Sequence changes in a nanobody against a DUF5988 family protein

The target is a DUF5988 family protein from Streptomyces.

Target sequence: MSVKEVSVLLCGGPLEGAPESERLVRVSDPQQTFKLFKGNRYEHFLPSSESRVVSGQEVPVFLWSHRTFVAE

Starting nanobody, the first reference: QVQLQESGGGLVQPGGSLRLSCAASGDISNIALNGWYRQAPGHQRELVAVKFGSGLAFYTESVKGRFTISRDNARKMVYLQMNSLKPEDTAVYYCNARKLLRSGGRLELKNYWGQGTQVTVSS

This is the structural model for those sequences.
Amino acid sequence: MSVKEVSVLLCGGPLEGAPESERLVRVSDPQQTFKLFKGNRYEHFLPSSESRVVSGQEVPVFLWSHRTFVAE
Amino acid sequence: QVQLQESGGGLVQPGGSLRLSCAASGDISNIALNGWYRQAPGHQRELVAVKFGSGLAFYTESVKGRFTISRDNARKMVYLQMNSLKPEDTAVYYCNARKLLRSGGRLELKNYWGQGTQVTVSS
Repeated sequence: MSVKEVSVLLCGGPLEGAPESERLVRVSDPQQTFKLFKGNRYEHFLPSSESRVVSGQEVPVFLWSHRTFVAE
Repeated sequence: QVQLQESGGGLVQPGGSLRLSCAASGDISNIALNGWYRQAPGHQRELVAVKFGSGLAFYTESVKGRFTISRDNARKMVYLQMNSLKPEDTAVYYCNARKLLRSGGRLELKNYWGQGTQVTVSS
């Protein structure tokens, strides 16, 4: 994809209550699901209509949808 | 359900401009993204521009500075202003909407596509 990397804010699910620094990630394709790897599982975050200001920058919010587990 | 219809395509000389329109009908609540994609013969459909519901916009590098995506929520319209057109911009242009839905305890993005409008840049 030709779109430059974009900062997005992950919200909800297992990241509820987590520090902002753990929820701010860079993505190369802001229109796709973001999958956060947690060793034995992926946490899935989807683009949403929301945004937030983080350190003076407006970033899109991705919302937690569900998790999937890595097969053994 | 969301239905999308493009208009505004046509034949234009290099360096010219066109404005594409995408009229939406149906339930447009919870649209997370609006986008424009294009497909030339023998190529895969590629992203041109995307606009989040928040208003943030992103463009593929080859059109940055030449194309502008905009949205008029009151009229249920999405636009693509295309300036400084080049022969390589020749393609069928599709508008896209991605609706965020909750289904079965998870969120899903549902894609809606228009039928396409032809843009031809040739002398």

All structures here are computed, and so is every outcome: a change in binding means that a structure prediction model judges the variant's interface more or less favorably, not that anyone has measured it.

1. The first round combines two mutations, A32V in CDR1 and G53A in CDR2. In the starting nanobody, A32 rests against target S48, while G53 only grazes target S49. The pair is predicted to improve binding, and the variant becomes the reference. V32 now reaches both S48 and S49 of the target, and A53 settles against S49. The backbone hydrogen bond between binder S54 and target S49 is lost, yet the result is still favorable. A likely reason is that two slightly larger nonpolar side chains cover more of this stretch, though the round does not show which matters more.

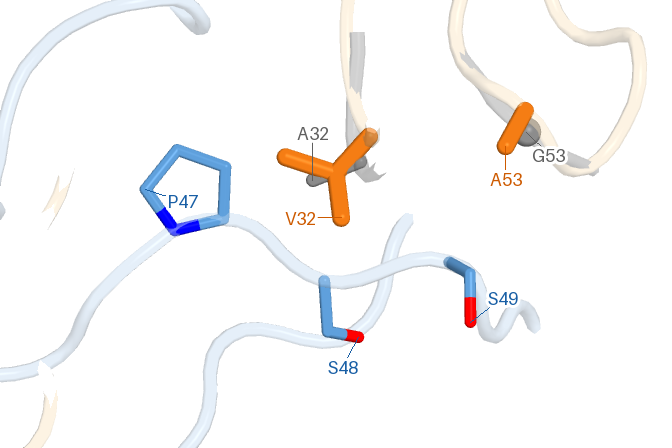
Close-up of A32V and G53A near target residues P47, S48 and S49, with the old side chains in gray, the new ones in orange and the target in blue. The close-ups each come from a single predicted structure, whose polar contacts are dashed; the text goes by what most predictions agree on, which may be fewer bonds.

2. Round 2 tests F52I in CDR2 with L107I in CDR3. F52 lies against target P30, P60 and F62. L107 sits against target L63 and S65, and its backbone hydrogen-bonds to S65. Together the mutations are predicted to be very harmful, and the reference is unchanged. The model no longer finds a reliable placement for the binder, so no new contacts can be read. The loss of an aromatic ring beside two prolines may contribute, but L107I could equally be responsible.

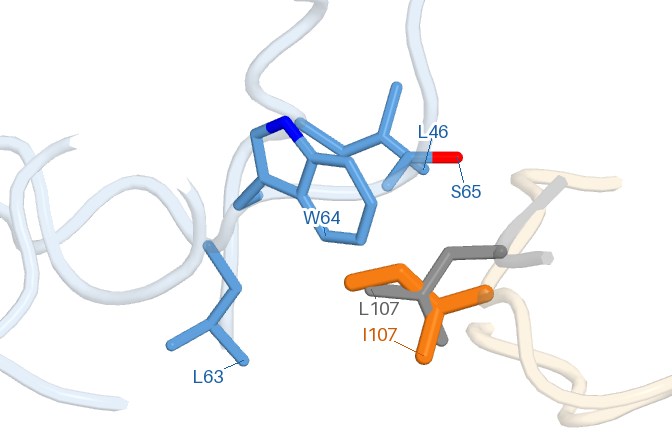
Close-up of L107I near target residues L46, L63, W64 and S65.

3. Four mutations come together in round 3: V50H in CDR2, and N96L, R98T and R106L in CDR3. V50 lies against target Q31, which N96 only brushes. R98 hydrogen-bonds to the backbone of Q31 and rests on it, and R106 hydrogen-bonds to target H66. The variant is predicted to bind worse, so the reference stands. H50 moves to target P30 and L96 gains contact with Q31, but T98 and L106 keep only marginal contacts. The loss of two arginine hydrogen bonds probably outweighs the added nonpolar contact, although the four effects cannot be separated.

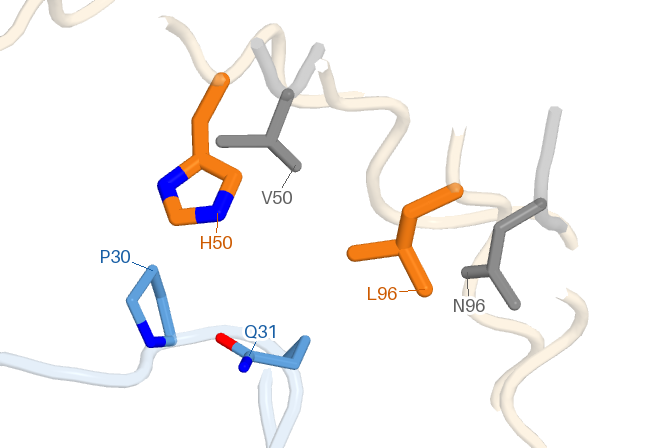
Close-up of V50H and N96L near target residues P30 and Q31.

4. Round 4 pairs Y59I in CDR2 with L100P in CDR3. Y59 has only slight contact with target V3 and K4, whereas L100 lies against target L46 and S48. This combination is computed to be strongly unfavorable, and the reference is kept. No dependable binding arrangement emerges, so the fate of either contact is unknown. Proline restricts the backbone, which may disturb the CDR3 loop, but the part played by Y59I remains open.

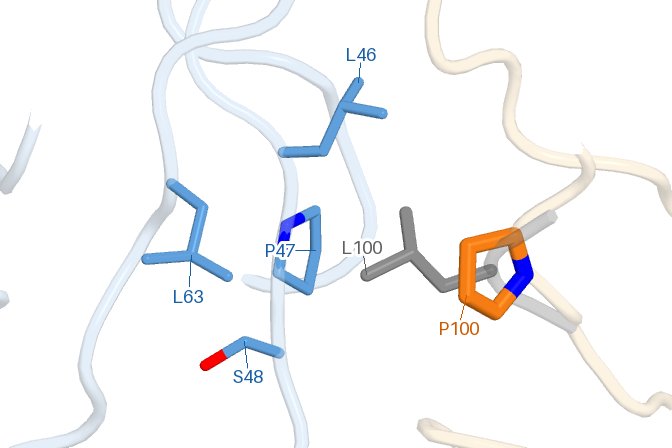
Close-up of L100P near target residues L46, P47, S48 and L63.

5. In round 5 the mutations are V50N and Y59F in CDR2, with R98F and L109P in CDR3. V50 rests on target Q31, Y59 touches V3 and K4 lightly, R98 hydrogen-bonds to the backbone of Q31, and L109 lies against L46 and P47. The set is predicted to impair binding, and the reference does not change. N50 gains a hydrogen bond to Q31 and a contact with P30, while F98 turns to P47 and P109 keeps only L46. Elsewhere, R106 loses its hydrogen bond to target H66, and the L107 backbone loses its bond to S65. One new polar contact seems not to compensate for the several that disappear.

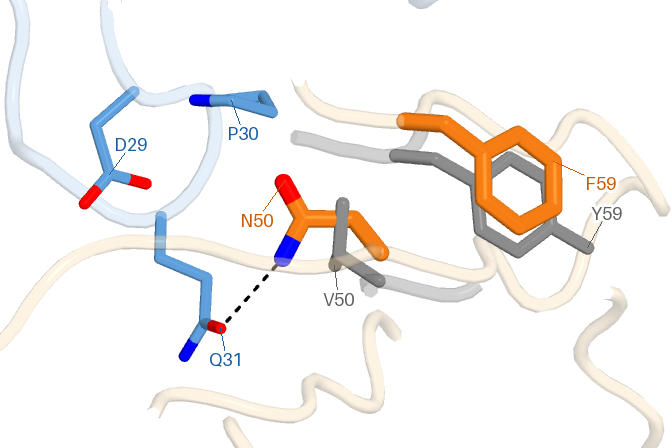
Close-up of V50N and Y59F near target residues D29, P30 and Q31.

6. Round 6 changes two CDR3 residues, R106L and E108I. R106 hydrogen-bonds to target H66 and lies against it; E108 has only a faint contact with target L46. The variant is expected to bind worse than the reference, which is retained. L106 has no lasting contact with the target, and I108 touches L46 as lightly as E108 did. The likelier cause is therefore the loss of the polar arginine, since leucine cannot form a side-chain hydrogen bond to H66.

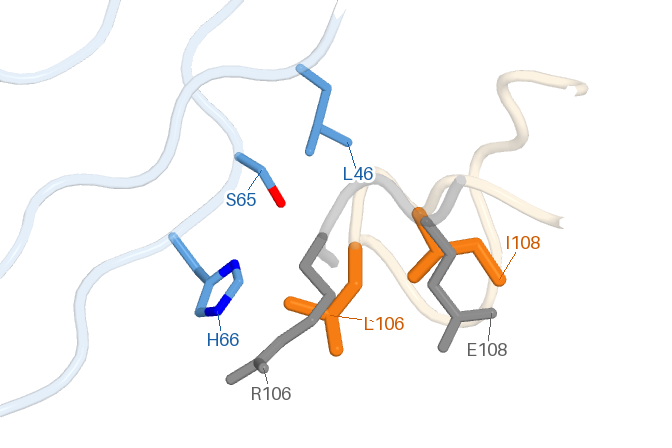
Close-up of R106L and E108I near target residues L46, S65 and H66.

7. The mutations of round 7 are L33R in CDR1, V50A in CDR2, and L100V and L109M in CDR3. L33 lies against target Q31 and P47, V50 against Q31, L100 against L46 and S48, and L109 against L46 and P47. Together they are predicted to be very harmful, leaving the reference in place. The binder has no trustworthy predicted position, so its new contacts are unknown. Placing a charged arginine where a leucine met P47 is a plausible problem, but three other contact residues change too.

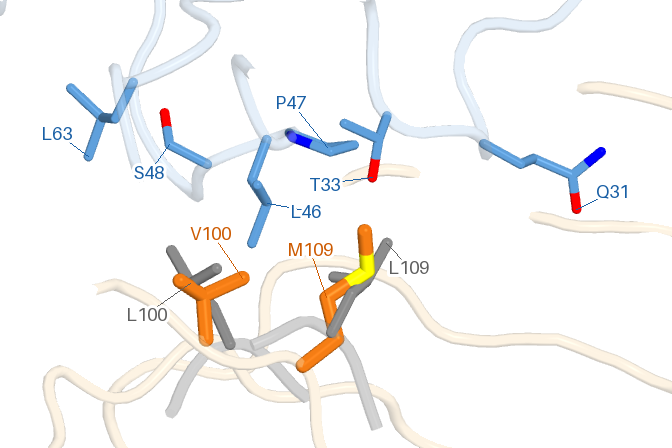
Close-up of L109M and L100V near target residues Q31, T33, L46, P47, S48 and L63.

8. Round 8 introduces R98K and L109Y, both in CDR3. R98 hydrogen-bonds to the backbone of target Q31 and rests on that residue, while L109 lies against target L46 and P47. The pair is computed to be much less favorable, and the reference is not replaced. K98 keeps the contacts of R98. Y109 gains a hydrogen bond to target T33 but gives up P47, and R106 loses its hydrogen bond to H66. The larger, more polar tyrosine may suit this nonpolar spot poorly, but the contacts do not fully explain so large a drop.

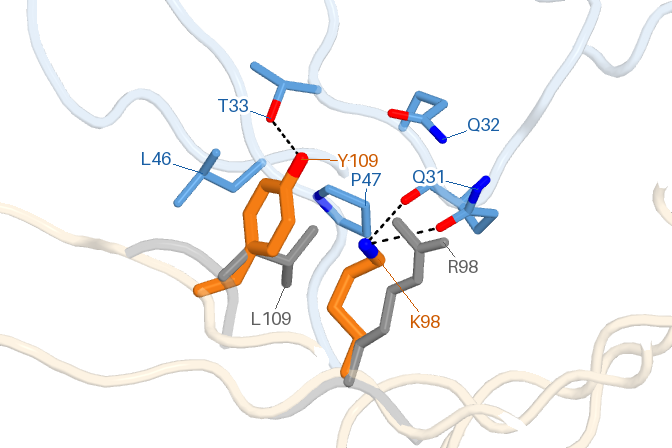
Close-up of L109Y and R98K near target residues Q31, Q32, T33, L46 and P47.

9. Round 9 brings L33F in CDR1, S54K and F58L in CDR2, and L107I in CDR3. L33 lies against target Q31 and P47, S54 slightly touches S49, E50 and S51, and F58 rests on V6 and P60. L107 meets L63 and S65, with a backbone hydrogen bond to S65. The outcome is a large predicted loss of binding, and the reference remains. With no reliable placement of the variant, there are no new contacts to compare. Losing the aromatic ring at position 58 may hurt, but the round cannot single it out.

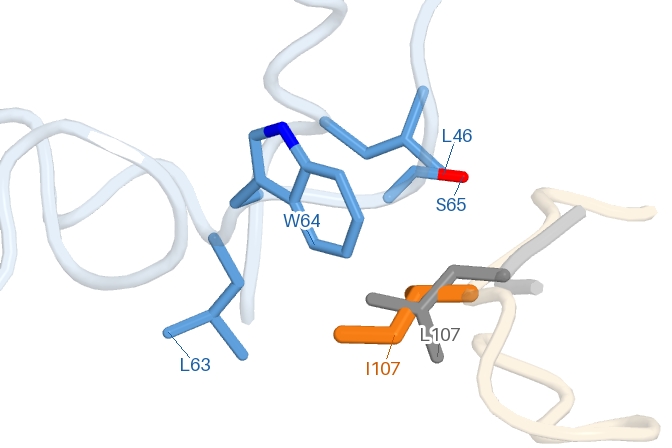
Close-up of L107I near target residues L46, L63, W64 and S65.

10. All four mutations of round 10 fall in CDR2: S54D, L56F, F58T and Y59L. S54 makes slight contact with target S49, E50 and S51; L56 lies against E58, V59 and P60; F58 rests on V6 and P60; and Y59 skims V3 and K4. The group is predicted to be very harmful, so the reference holds. Again the model gives no firm position for the binder. Threonine is smaller and more polar than phenylalanine, so F58T may uncover the nonpolar V6 and P60, though any of the four could contribute.

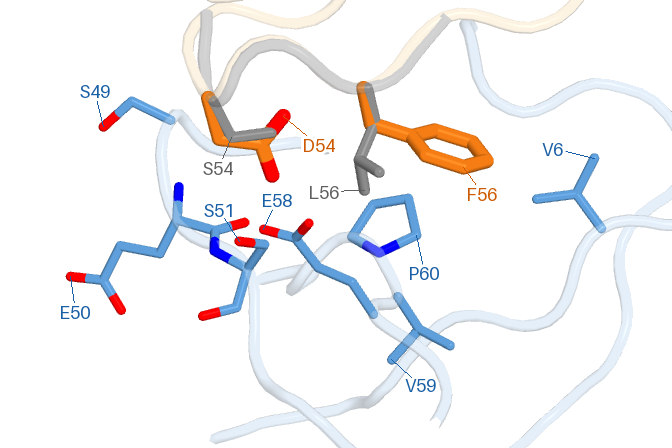
Close-up of S54D and L56F, with the variant laid onto the earlier design's pose, near target residues V6, S49, E50, S51, E58, V59 and P60.

11. Round 11 joins I28T in CDR1, F58Y in CDR2, and S103E and N111A in CDR3. Only F58 has a lasting contact with the target, resting on V6 and P60. The combination is predicted to be helpful, and the variant becomes the new reference. Y58 keeps V6 and P60 and adds M1 and V3, while T28, E103 and A111 still do not touch the target. Tyrosine keeps the aromatic ring and adds a polar group, which makes F58Y a plausible contributor, but the other three mutations may act through the binder itself.

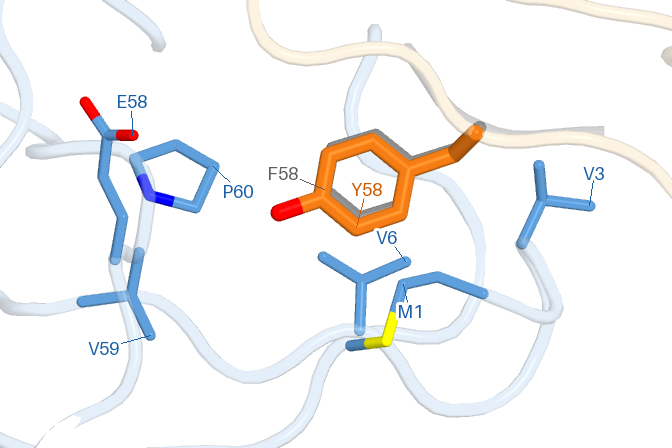
Close-up of F58Y near target residues M1, V3, V6, E58, V59 and P60.

12. In round 12, V32S in CDR1 is combined with R106S, E108S and L109D in CDR3. V32 lies against target S48 and S49, R106 hydrogen-bonds to H66, E108 just reaches L46, and L109 rests on P47. The variant is predicted to bind worse, and the reference is kept. S32 retains both serine contacts, but S106 loses H66, and D109 leaves P47 for L46. New hydrogen bonds from Y37 to target D29 and from N96 to Q31 do not rescue it. A charged aspartate beside nonpolar L46 is one likely cost, and the missing arginine another.

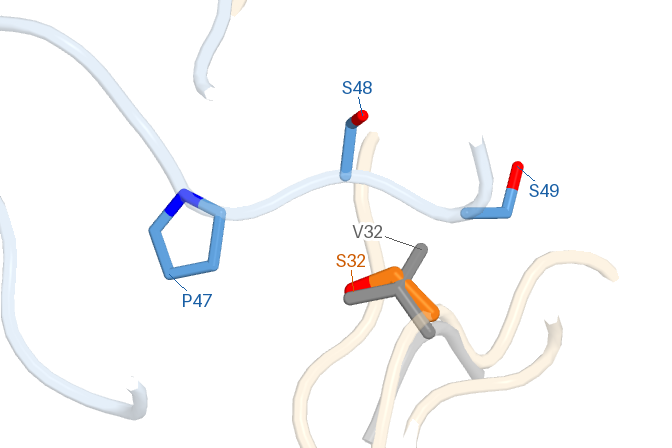
Close-up of V32S near target residues P47, S48 and S49.

13. Round 13 alters only CDR3, with L101I, E103G, R106E and A111S. R106 hydrogen-bonds to target H66 and lies against it; the other three residues have no lasting target contact. These mutations are expected to hurt binding, and the reference stays as it is. E106 still rests on H66 but lacks the hydrogen bond, and the other three positions remain clear of the target. Exchanging a positive side chain for a negative one is the most visible change at the interface, although indirect effects from the rest are possible.

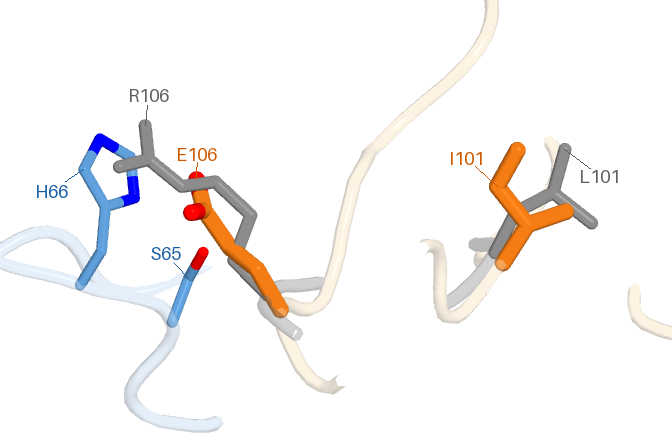
Close-up of R106E and L101I near target residues S65 and H66.

14. Two mutations make up round 14: V32Y in CDR1 and Y58F in CDR2. V32 lies against target S48 and S49, and Y58 against M1, V3, V6 and P60. The pair is computed to be highly unfavorable, and the reference is unchanged. Y32 adds P47 to its contacts, while F58 falls back to V6 and P60. In CDR3, L100 loses S48, and L107 loses L63 and S65. The much larger tyrosine at position 32 may displace these leucines, but the contribution of Y58F is not isolated.

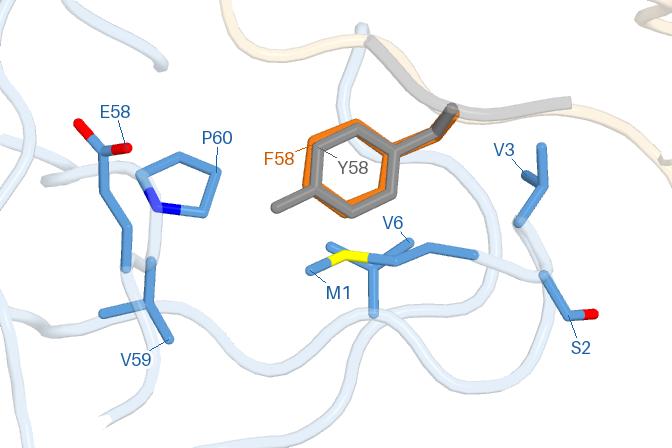
Close-up of Y58F near target residues M1, S2, V3, V6, E58, V59 and P60.

15. Round 15 contains L33N in CDR1, L56Y and Y59K in CDR2, and L109W in CDR3. L33 rests on target Q31 and P47, L56 on E58, V59 and P60, and L109 on P47; Y59 forms backbone hydrogen bonds with M1 and V3. Binding is predicted to be far worse, and the reference is retained. N33 hydrogen-bonds to Q31 but loses P47, Y56 loses V59, and K59 loses the target altogether. W109 reaches Q31, Q32 and P47. Added contacts evidently do not guarantee a better prediction; polar asparagine in place of leucine is one possible cost among several.

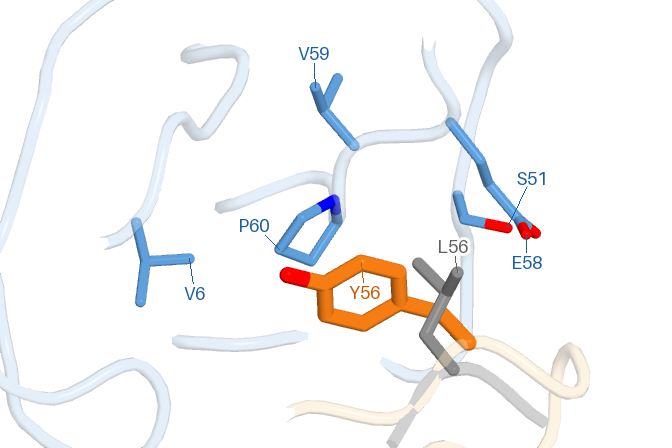
Close-up of L56Y near target residues V6, S51, E58, V59 and P60.

16. Round 16 tests A57T in CDR2 and K110Y in CDR3. Neither A57 nor K110 has a lasting contact with the target. The two are predicted to improve binding together, and the variant replaces the reference. T57 and Y110 also stay away from the target. Elsewhere, Y37 gains a hydrogen bond to target D29 and N96 one to Q31, while Y58 loses M1, and Y59 loses its backbone bonds to M1 and V3. An indirect effect within the binder is possible, but the contacts do not establish the cause.

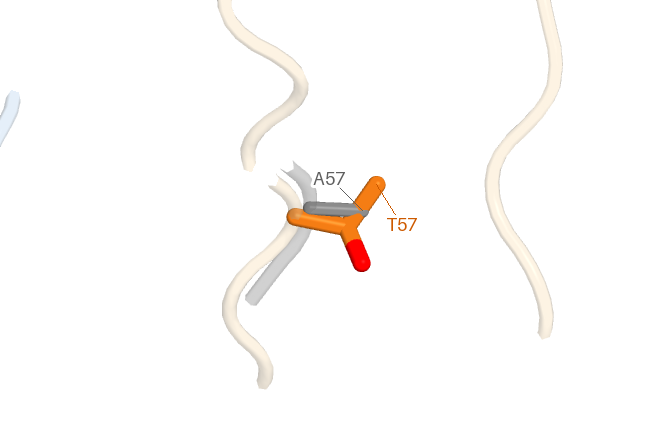
Close-up of A57T, with no target residue close enough to be drawn.

17. Round 17 sets V32N and G35H in CDR1 beside R106S and E108W in CDR3. V32 lies against target S48 and S49, G35 grazes Q31, R106 hydrogen-bonds to H66, and E108 has faint contact with L46. The combination is predicted to be very harmful, so the reference continues. The binder adopts a different pose: N32 hydrogen-bonds to target E50, H35 to S65, and W108 lies against E16, while S106 touches nothing lasting. Larger side chains at positions 35 and 108 may favor this shift, but the mutations cannot be told apart.

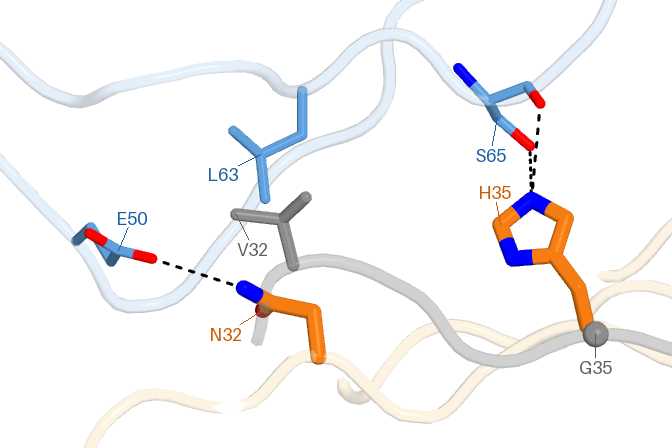
Close-up of V32N and G35H, with the old binder laid onto the new pose, near target residues E50, L63 and S65.

18. In round 18, R98N and R106G remove two arginines from CDR3. R98 hydrogen-bonds to the backbone of target Q31, and R106 hydrogen-bonds to H66 and rests against it. The variant is predicted to bind much worse, and the reference is not displaced. N98 preserves the bond to the Q31 backbone, but G106 has no lasting target contact. The loss at H66 is therefore the clearer explanation, since glycine has no side chain to replace arginine's, though R98N may also contribute.

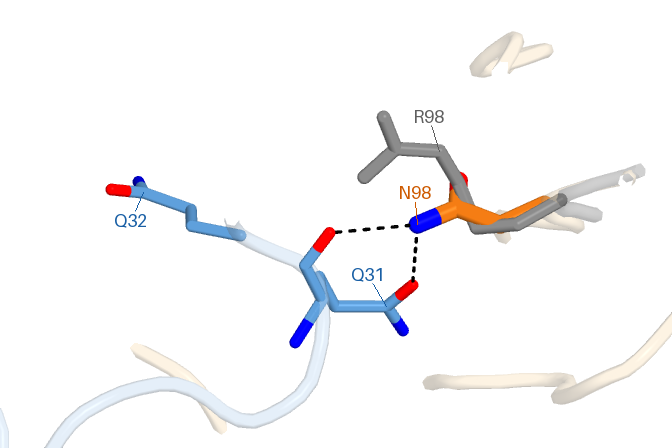
Close-up of R98N near target residues Q31 and Q32.

19. Round 19 pairs G35L in CDR1 with L56Y in CDR2. G35 only brushes target Q31, and L56 lies against E58, V59 and P60. The mutations are computed to be strongly unfavorable, and the reference is kept. L35 now rests on Q31, while Y56 holds P60, gains V6 and loses E58 and V59. Y37 exchanges its hydrogen bond to D29 for one to Q31, N96 loses its bond to Q31, and Y58 shifts from P60 to P30. Both mutations add bulk, which may explain the rearrangement without showing which one drives it.

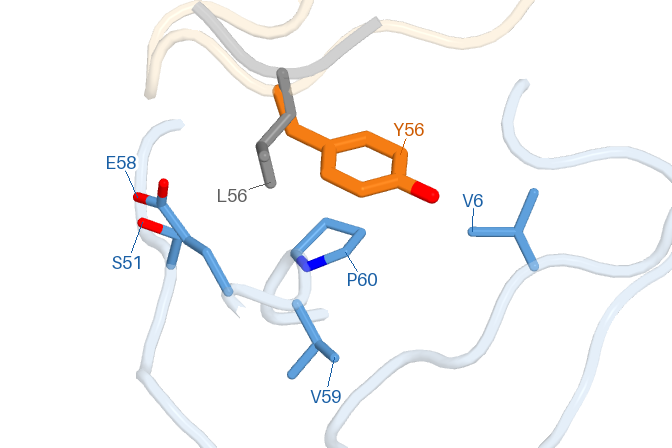
Close-up of L56Y near target residues V6, S51, E58, V59 and P60.

The best design overall is the variant from round 16. It carries A32V, G53A, I28T, F58Y, S103E, N111A, A57T and K110Y, and is predicted to bind far better than the starting nanobody.

Final sequence: QVQLQESGGGLVQPGGSLRLSCAASGDTSNIVLNGWYRQAPGHQRELVAVKFASGLTYYTESVKGRFTISRDNARKMVYLQMNSLKPEDTAVYYCNARKLLREGGRLELYAYWGQGTQVTVSS

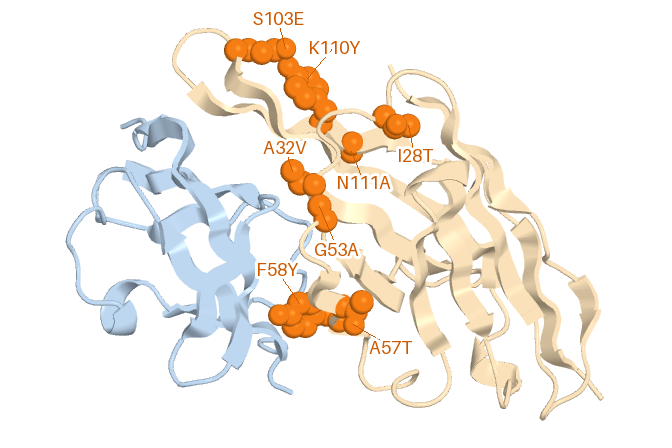
The whole final complex, with the target in pale blue, the binder in pale orange and the side chains that differ from the start as orange spheres.

What this target wants from a binder, according to these predictions, is a largely nonpolar surface with a few well-placed polar contacts. On the binder, V32 and A53 suit target S48 and S49: modest nonpolar side chains are favored there, while serine, asparagine and tyrosine at position 32 all appear in losing combinations. L33, L100, L107 and L109 cover a patch that includes target P47, L46 and L63. The predictions favor keeping these leucines, although none of their replacements is tested alone.

In CDR2, F52 and L56 face the target's proline-containing surface around P60. Leucine at position 56 is favored over phenylalanine or tyrosine, again only in combinations. An aromatic residue is preferred at position 58, with tyrosine the leading choice. Its advantage over phenylalanine is not isolated, and in the final model Y58 rests on the same V6 and P60 that F58 first touched.

The most consistent polar lesson is R106, which hydrogen-bonds to target H66. Leucine, serine, glutamate and glycine all lose that bond, and every round containing one of them is predicted to be worse. R98 is also best kept for its bond to the Q31 backbone, with more doubt, because lysine and asparagine preserve that bond in losing combinations.

The predictions advise against bulk at position 35, charge or large aromatics at position 109, and several simultaneous changes to contact residues. They also leave room for mutations away from the interface: A57T and K110Y help as a pair without touching the target, for reasons the contacts do not reveal.